# Minibinder changes against a NIF family HAD-type phosphatase

The target is a NIF family HAD-type phosphatase from Gammaproteobacteria.

Target sequence: MNSNKLKSSYEFSIAPNSVLALDLEGTLISNAMSQIPRPNLHPFLTNCKQAFQRIVIFTAINEERFRKIAILLSDEGAAPEWFKDLEYINWSGEHKDLNFIPNSNMSRTILVDDRVEYIQPSQIDYWLYIPEFAPPYPGADNELNLLWEKLLKRHSDLMK

Starting binder: SVREVIRKDQILELKEIKKKLDELKNSKDPKDIKEFEEYEKQVTNFIKDLGFLLKKRGIPKNPTDEEVKEIVKERAKEVENE

Folding the sequences together gives this model.
């Protein structure tokens, strides 16, 4: 009996040894206080899960707070149930240095962030920019869908 | 409803931020001034975010920031009585 049918596998293969590092505030949600999920968050995360071997949370928000926010988002149906269980990256200093990600190959890592200030200058080639999600909100924010198109190109390169 | 838009955990966090603002408001230390401004921005953005969410519910239809602040004050009183 095929409980895991072919539906998901037809669209994407897991990129071996890949890491997708996701910012939280301004990228996936408005901010830690209001916790407004960005439009298309759930399908975006679902697509990422099918394409990348590791998804990690790389945020200035401490881990305890991330976990509480993620539980609320999952309970609302705005994020998949596994979102609250994602690996959290411990880091310090001025930049989200990809060397903080344990057991990873930087050349197979993608960092998504809305703020250039966080990007380690020597690592800018591994960064994918997304415009900040903050008030005033556009009536039809579509940036996660546009980001997914960029991620598909990176995924294709990683599969070569 | 208002309770769905403004959760108890958000009110409690807002109270912590306002406590920090009170602690920092009279400091002349540049580091504290910057931190105060960052907390002020968080409160301002929260009010605007709630206005956005309340507007979607039509309660009120087009709330001003001042109307949102009043709704927050009423919600905070409810949370205290819980």
């Amino acid at each position: 009996m095929n409980s895991n049918k072919l539906k998901s596998s037809y669209e994407f293969s897991i990129a071996p040894n890949s890491v997708l590092a996701l910012d939280l505030e301004g990228t996936l949600i408005s901010n830690a206080m209001s916790q407004i999920p960005r439009p298309n968050l759930h399908p975006f995360l679902t697509n990422c899960k099918q394409a990348f071997q590791r998804i990690v949370i790389f945020t200035a928000i401490n881990e305890e707070r991330f976990r509480k926010i993620a539980i609320l988002l999952s309970d609302e149906g705005a994020a998949p149930e596994w979102f609250k269980d994602l690996e959290y990256i411990n880091w310090s200093g001025e930049h989200k240095d990809l060397n903080f990600i344990p057991n990873s190959n930087m050349s197979r890592t993608i960092l998504v962030d809305d703020r250039v200030e966080y990007i380690q200058p020597s690592q800018i080639d591994y960064w994918l920019y997304i415009p900040e999600f903050a008030p005033p909100y556009p009536g039809a924010d579509n940036e996660l869908n546009l980001l997914w198109e960029k991620l598909l190109k990176r995924h294709s390169d990683l599969m070569k | 409803s208002v309770r769905e838009v403004i959760r108890k955990d958000q009110i409690l966090e807002l109270k912590e931020i306002k406590k920090k603002l009170d602690e920092l408001k009279n400091s002349k230390d540049p580091k504290d001034i910057k931190e105060f401004e960052e907390y002020e921005k968080q409160v301002t953005n929260f009010i605007k975010d709630l206005g956005f969410l309340l507007k979607k519910r039509g309660i009120p239809k087009n709330p001003t920031d001042e109307e949102v602040k009043e709704i927050v004050k009423e919600r905070a009183k409810e949370v205290e009585n819980e």

All structures and outcomes here are model predictions, and none has been tested experimentally.

## Contacts with target Met33, Pro135 and their neighbours

After the change of Leu14 to Tyr, in the binder's first helix, predicted binding deteriorated. Leu14 had rested against target Met33, and the variant could not be placed reliably on the target. The larger phenol ring may not have fitted there, and the starting design remained the incumbent.

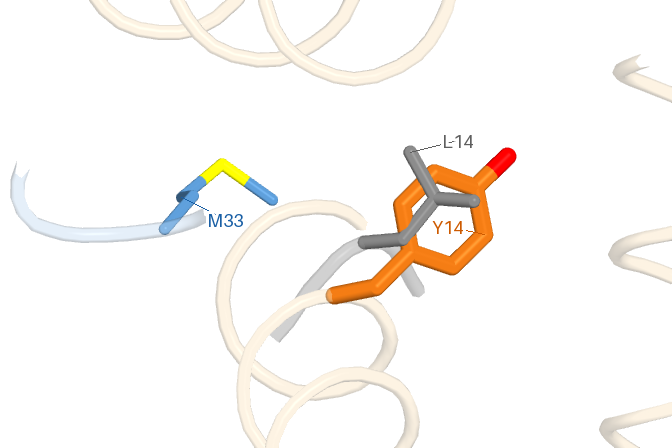
Leu14 to Tyr beside target Met33, with the old side chain gray, the new one orange and target residues blue. Throughout, dashed lines are the polar contacts of just the one model drawn; the description keeps to bonds found in a majority of the models.

For Asn45 to Asp, in the second helix, the prediction was weaker binding than the incumbent's. Asn45 had lain against target Pro135, whereas Asp made no lasting contact. Binder Lys48 and Asp49 also lost Pro135, although Phe52 reached target Pro136. A charge probably suited this nonpolar ring less well than a neutral amide.

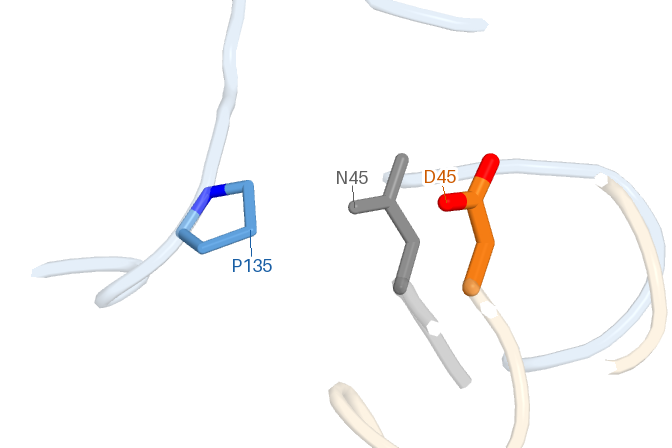
Asn45 to Asp, with target Pro135.

Next came Asp49 to Phe, also in the second helix, which hurt predicted binding severely. Asp49 had hydrogen-bonded to target Asn31, Ser34 and Tyr137 while fitting against Ser34, Ile36, Pro135 and Tyr137. The candidate had no dependable binding mode, plausibly because a bulky phenyl ring could not replace that polar network.

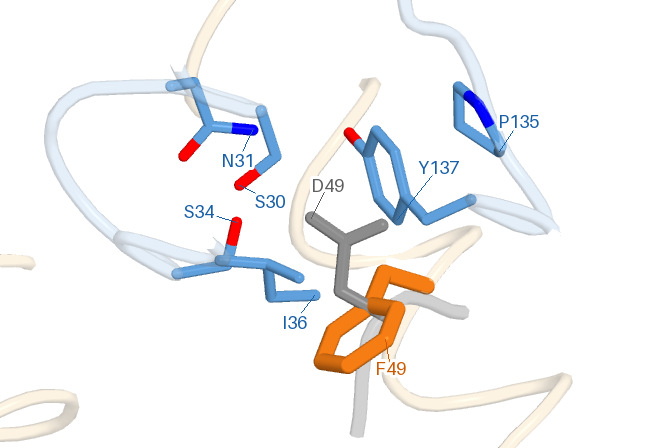
Asp49 to Phe among target Ser30, Asn31, Ser34, Ile36, Pro135 and Tyr137.

The Gln10 to Phe variant lost much of its predicted affinity. From the first helix, Gln10 had hydrogen-bonded to the backbone of target Met33, which a Phe side chain cannot do. The variant's placement was uncertain, suggesting that this bond helped to position the binder.

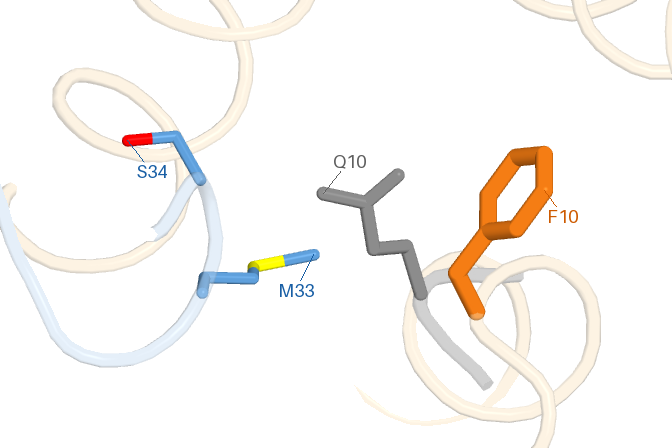
Gln10 to Phe near target Met33 and Ser34, with the variant overlaid on the earlier design's pose.

Under Phe52 to Tyr, in the second helix, computed affinity went up, and this candidate became the incumbent. Both rings lay against target Ile36 and Tyr137, so the contacts did not explain the gain. The hydroxyl may have suited a partly exposed position while preserving the aromatic packing.

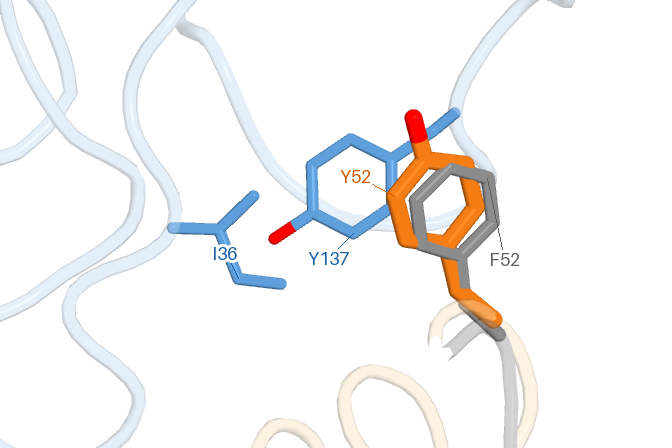
Phe52 to Tyr against target Ile36 and Tyr137.

## The binder's loop and helix faces

With Pro60 to Ile in place, the binder was predicted to outperform the incumbent by a wide margin, and the change was carried forward alongside Tyr52. Neither residue at this loop position held a contact with the target. Elsewhere, binder Glu38 and Lys41 formed salt bridges with target Arg115 and Glu132 respectively, while Leu14 eased away from Met33. Removing proline's backbone constraint may have let the helices settle differently.

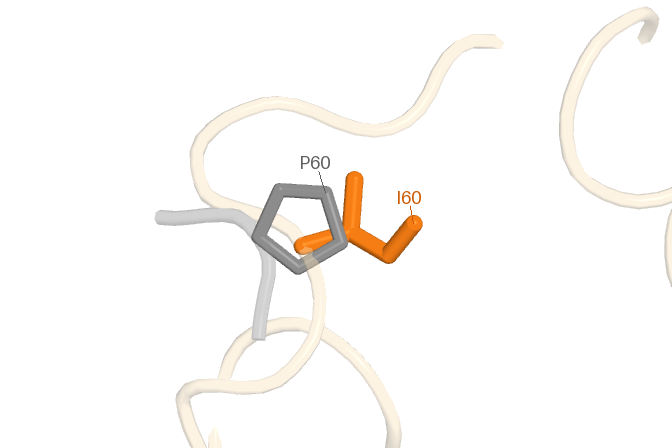
Pro60 to Ile, with no target residue near enough to draw.

After Leu14 to Ile, modelled binding remained comparable, and the incumbent stayed. Leu14 by then only grazed target Met33, and Ile restored the contact without benefit. Given the Tyr result, this position seemed to accept aliphatic side chains more readily than a large ring.

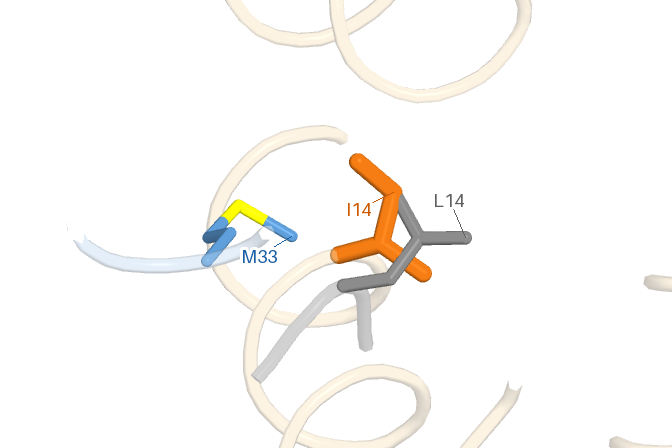
Leu14 to Ile beside target Met33.

For Leu53 to Thr, in the second helix, the predicted outcome was weaker binding. Leu53 had packed against target Ile36, which the shorter, more polar Thr scarcely reached. Binder Leu14 regained Met33, but Glu38 lost Arg115 and Asp49 lost Pro135. Ile36 apparently needed a longer hydrophobic partner.

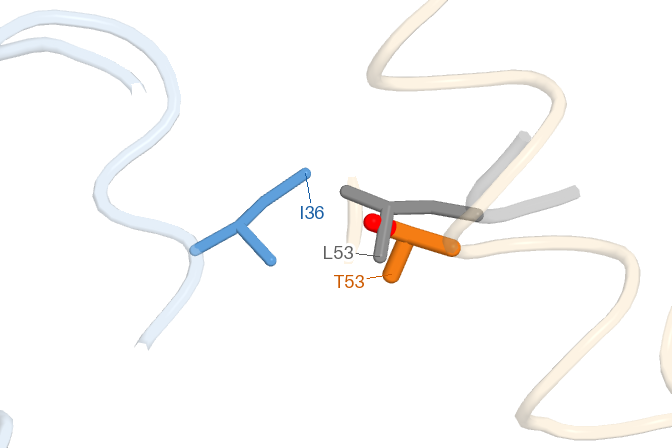
Leu53 to Thr beside target Ile36.

Ile47 to Lys, in the same helix, hurt predicted binding. Neither side chain engaged the target consistently, yet the salt bridges to target Arg115 and Glu132 disappeared. Replacing a hydrophobic residue with a charged one may have disturbed the binder's own packing.

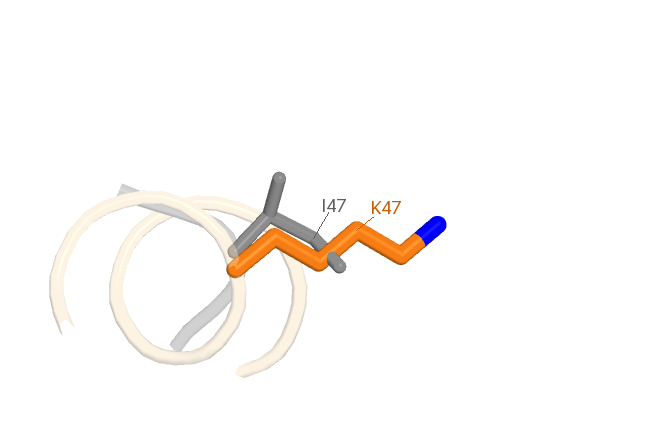
Ile47 to Lys, with no target residue within drawing range.

The Leu54 to Phe variant roughly kept its predicted affinity and was not adopted. This second-helix position stayed off the target in both designs. Binder Arg7 gained a hydrogen bond to target Gln35 and Leu14 returned to Met33, while Asp49 lost Pro135 and the bridges to Arg115 and Glu132 vanished. Either these shifts cancelled out or those bridges contributed little.

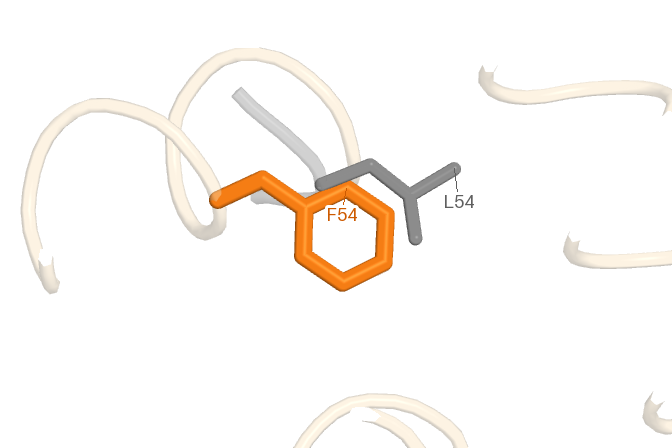
Leu54 to Phe, with no target residue close enough to show.

## The first helix opposite target Arg65

Under Glu13 to Phe, expected affinity went down. Glu13 had packed against target Met33 and formed a salt bridge with Arg65, whereas Phe lay against Ala32, Met33 and Arg65 without pairing charges. Binder Glu16 took up a bridge to Arg65, Arg7 bonded to Gln35, and Leu14 met Met33. Those additions apparently did not make up for losing Glu13.

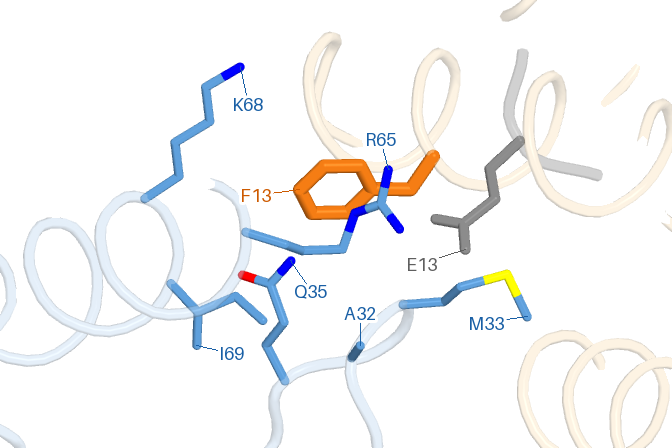
Glu13 to Phe among target Ala32, Met33, Gln35, Arg65, Lys68 and Ile69.

With Glu13 to Lys in place, the binder fell far below the incumbent in predicted binding. Lys kept the contact with target Met33 but brought a positive charge close to Arg65. Turning attraction into repulsion probably explained why it fared worse than Phe.

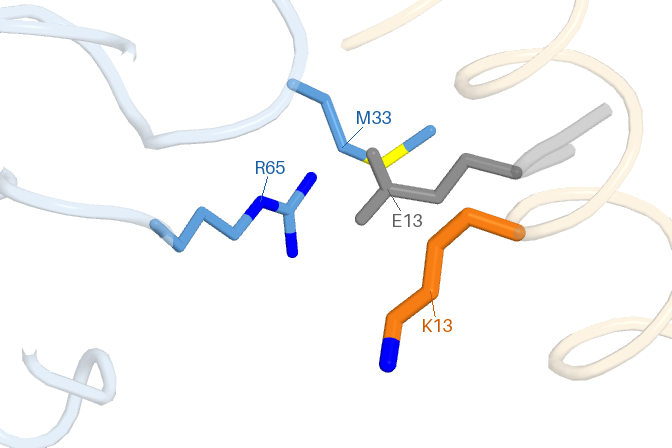
Glu13 to Lys near target Met33 and Arg65.

After Glu13 to Asp, computed binding deteriorated. Asp retained both the Met33 packing and the Arg65 salt bridge, so no missing contact accounted for the decline. Taken together, the variants suggested that charge and reach both mattered, with Glu's extra methylene allowing better geometry.

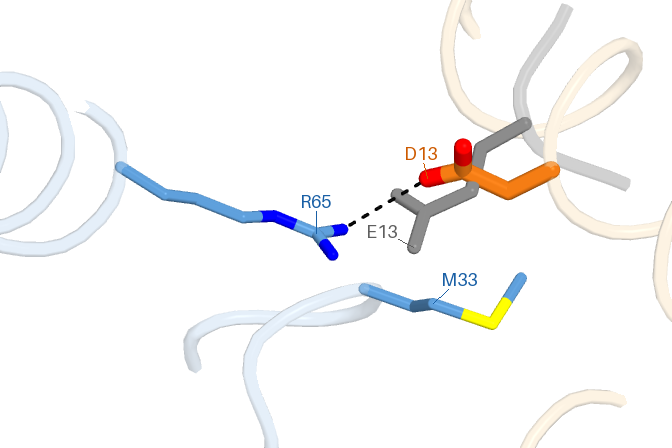
Glu13 to Asp near target Met33 and Arg65.

## The second helix opposite target Met33, Pro135 and Arg115

For Gln42 to Met, the prediction was essentially unchanged binding, and the incumbent stood. Gln42 had touched target Met33, but the new side chain found no stable partner, and binder Glu38 lost Arg115. Neither contact appeared essential.

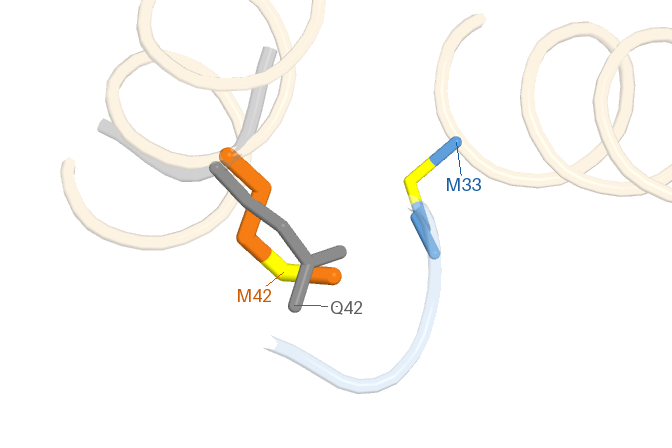
Gln42 to Met near target Met33.

Asn45 to Phe hurt predicted binding. The ring kept Asn's contact with target Pro135 and added Ala134, so the contacts alone did not explain the loss. Since Asp had also fared worse, the position may have preferred a side chain that was both compact and neutral.

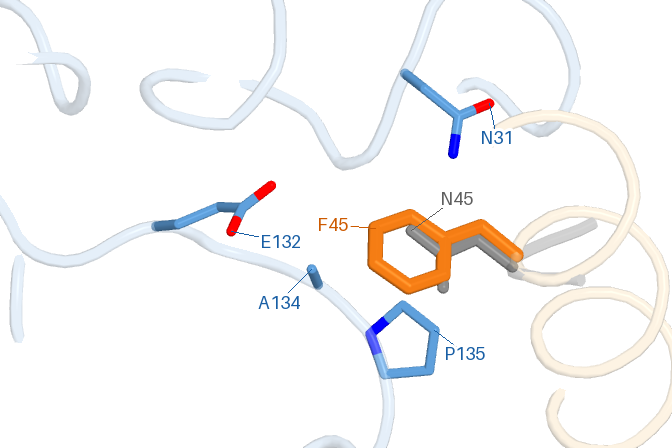
Asn45 to Phe near target Asn31, Glu132, Ala134 and Pro135.

The Glu38 to Lys variant kept about the same predicted affinity and was not carried forward. The salt bridge with target Arg115 disappeared, and Lys made no persistent contact in its place. Tolerance of this charge reversal suggested that the bridge was peripheral and unlikely to explain the gain from Ile60 by itself.

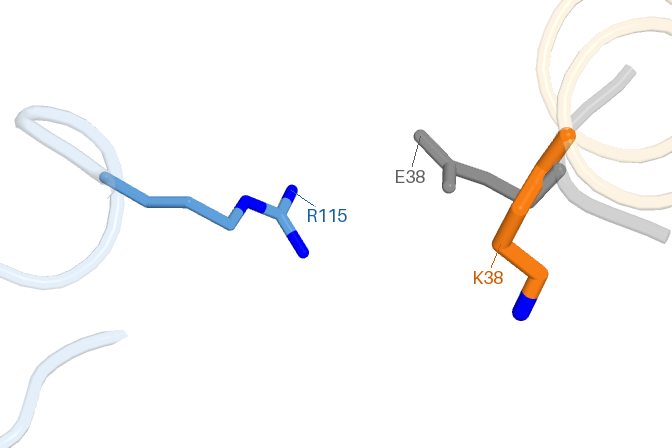
Glu38 to Lys near target Arg115.

## What the target wants from a binder

The best design combined Phe52 to Tyr with Pro60 to Ile. Its predicted binding was far better than the starting design's, and its interface was modelled with confidence.

Final binder: SVREVIRKDQILELKEIKKKLDELKNSKDPKDIKEFEEYEKQVTNFIKDLGYLLKKRGIIKNPTDEEVKEIVKERAKEVENE

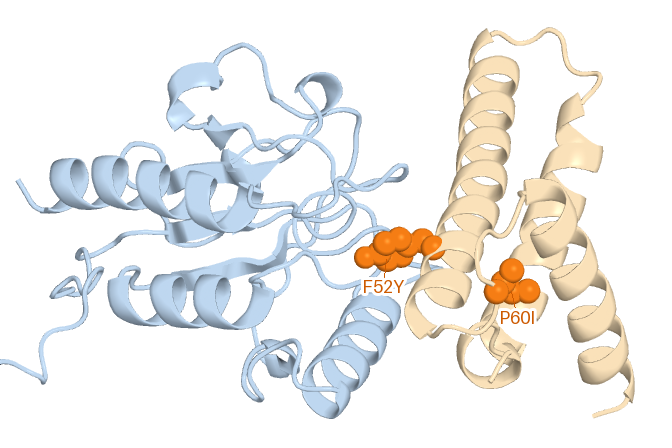
The final complex, with the target pale blue, the binder pale orange and the side chains that differ from the start as orange spheres.

The predictions favored precise polar partners around the target loop running from Asn31 to Ile36. These were binder Asp49 for target Asn31, Ser34 and Tyr137, Gln10 for the Met33 backbone, and Glu13, with its full length and negative charge, for nearby Arg65. They also favored hydrophobic cover of target Ile36 by Leu53 and Tyr52, and a compact, neutral Asn45 against Pro135. Binder Ile17, Phe46 and Lys48 added packing against Met33 or Pro135 but were never varied.

Away from the target, the models preferred Ile to Pro at binder position 60 and Ile to Lys at 47. Positions 38, 42 and 54 tolerated the changes tried, as 14 tolerated Ile. The predictions argued most strongly against Phe at 10 or 49 and a positive charge at 13, and also against aromatic rings at 13, 14 or 45, Asp at 13 or 45, and a short polar residue at 53.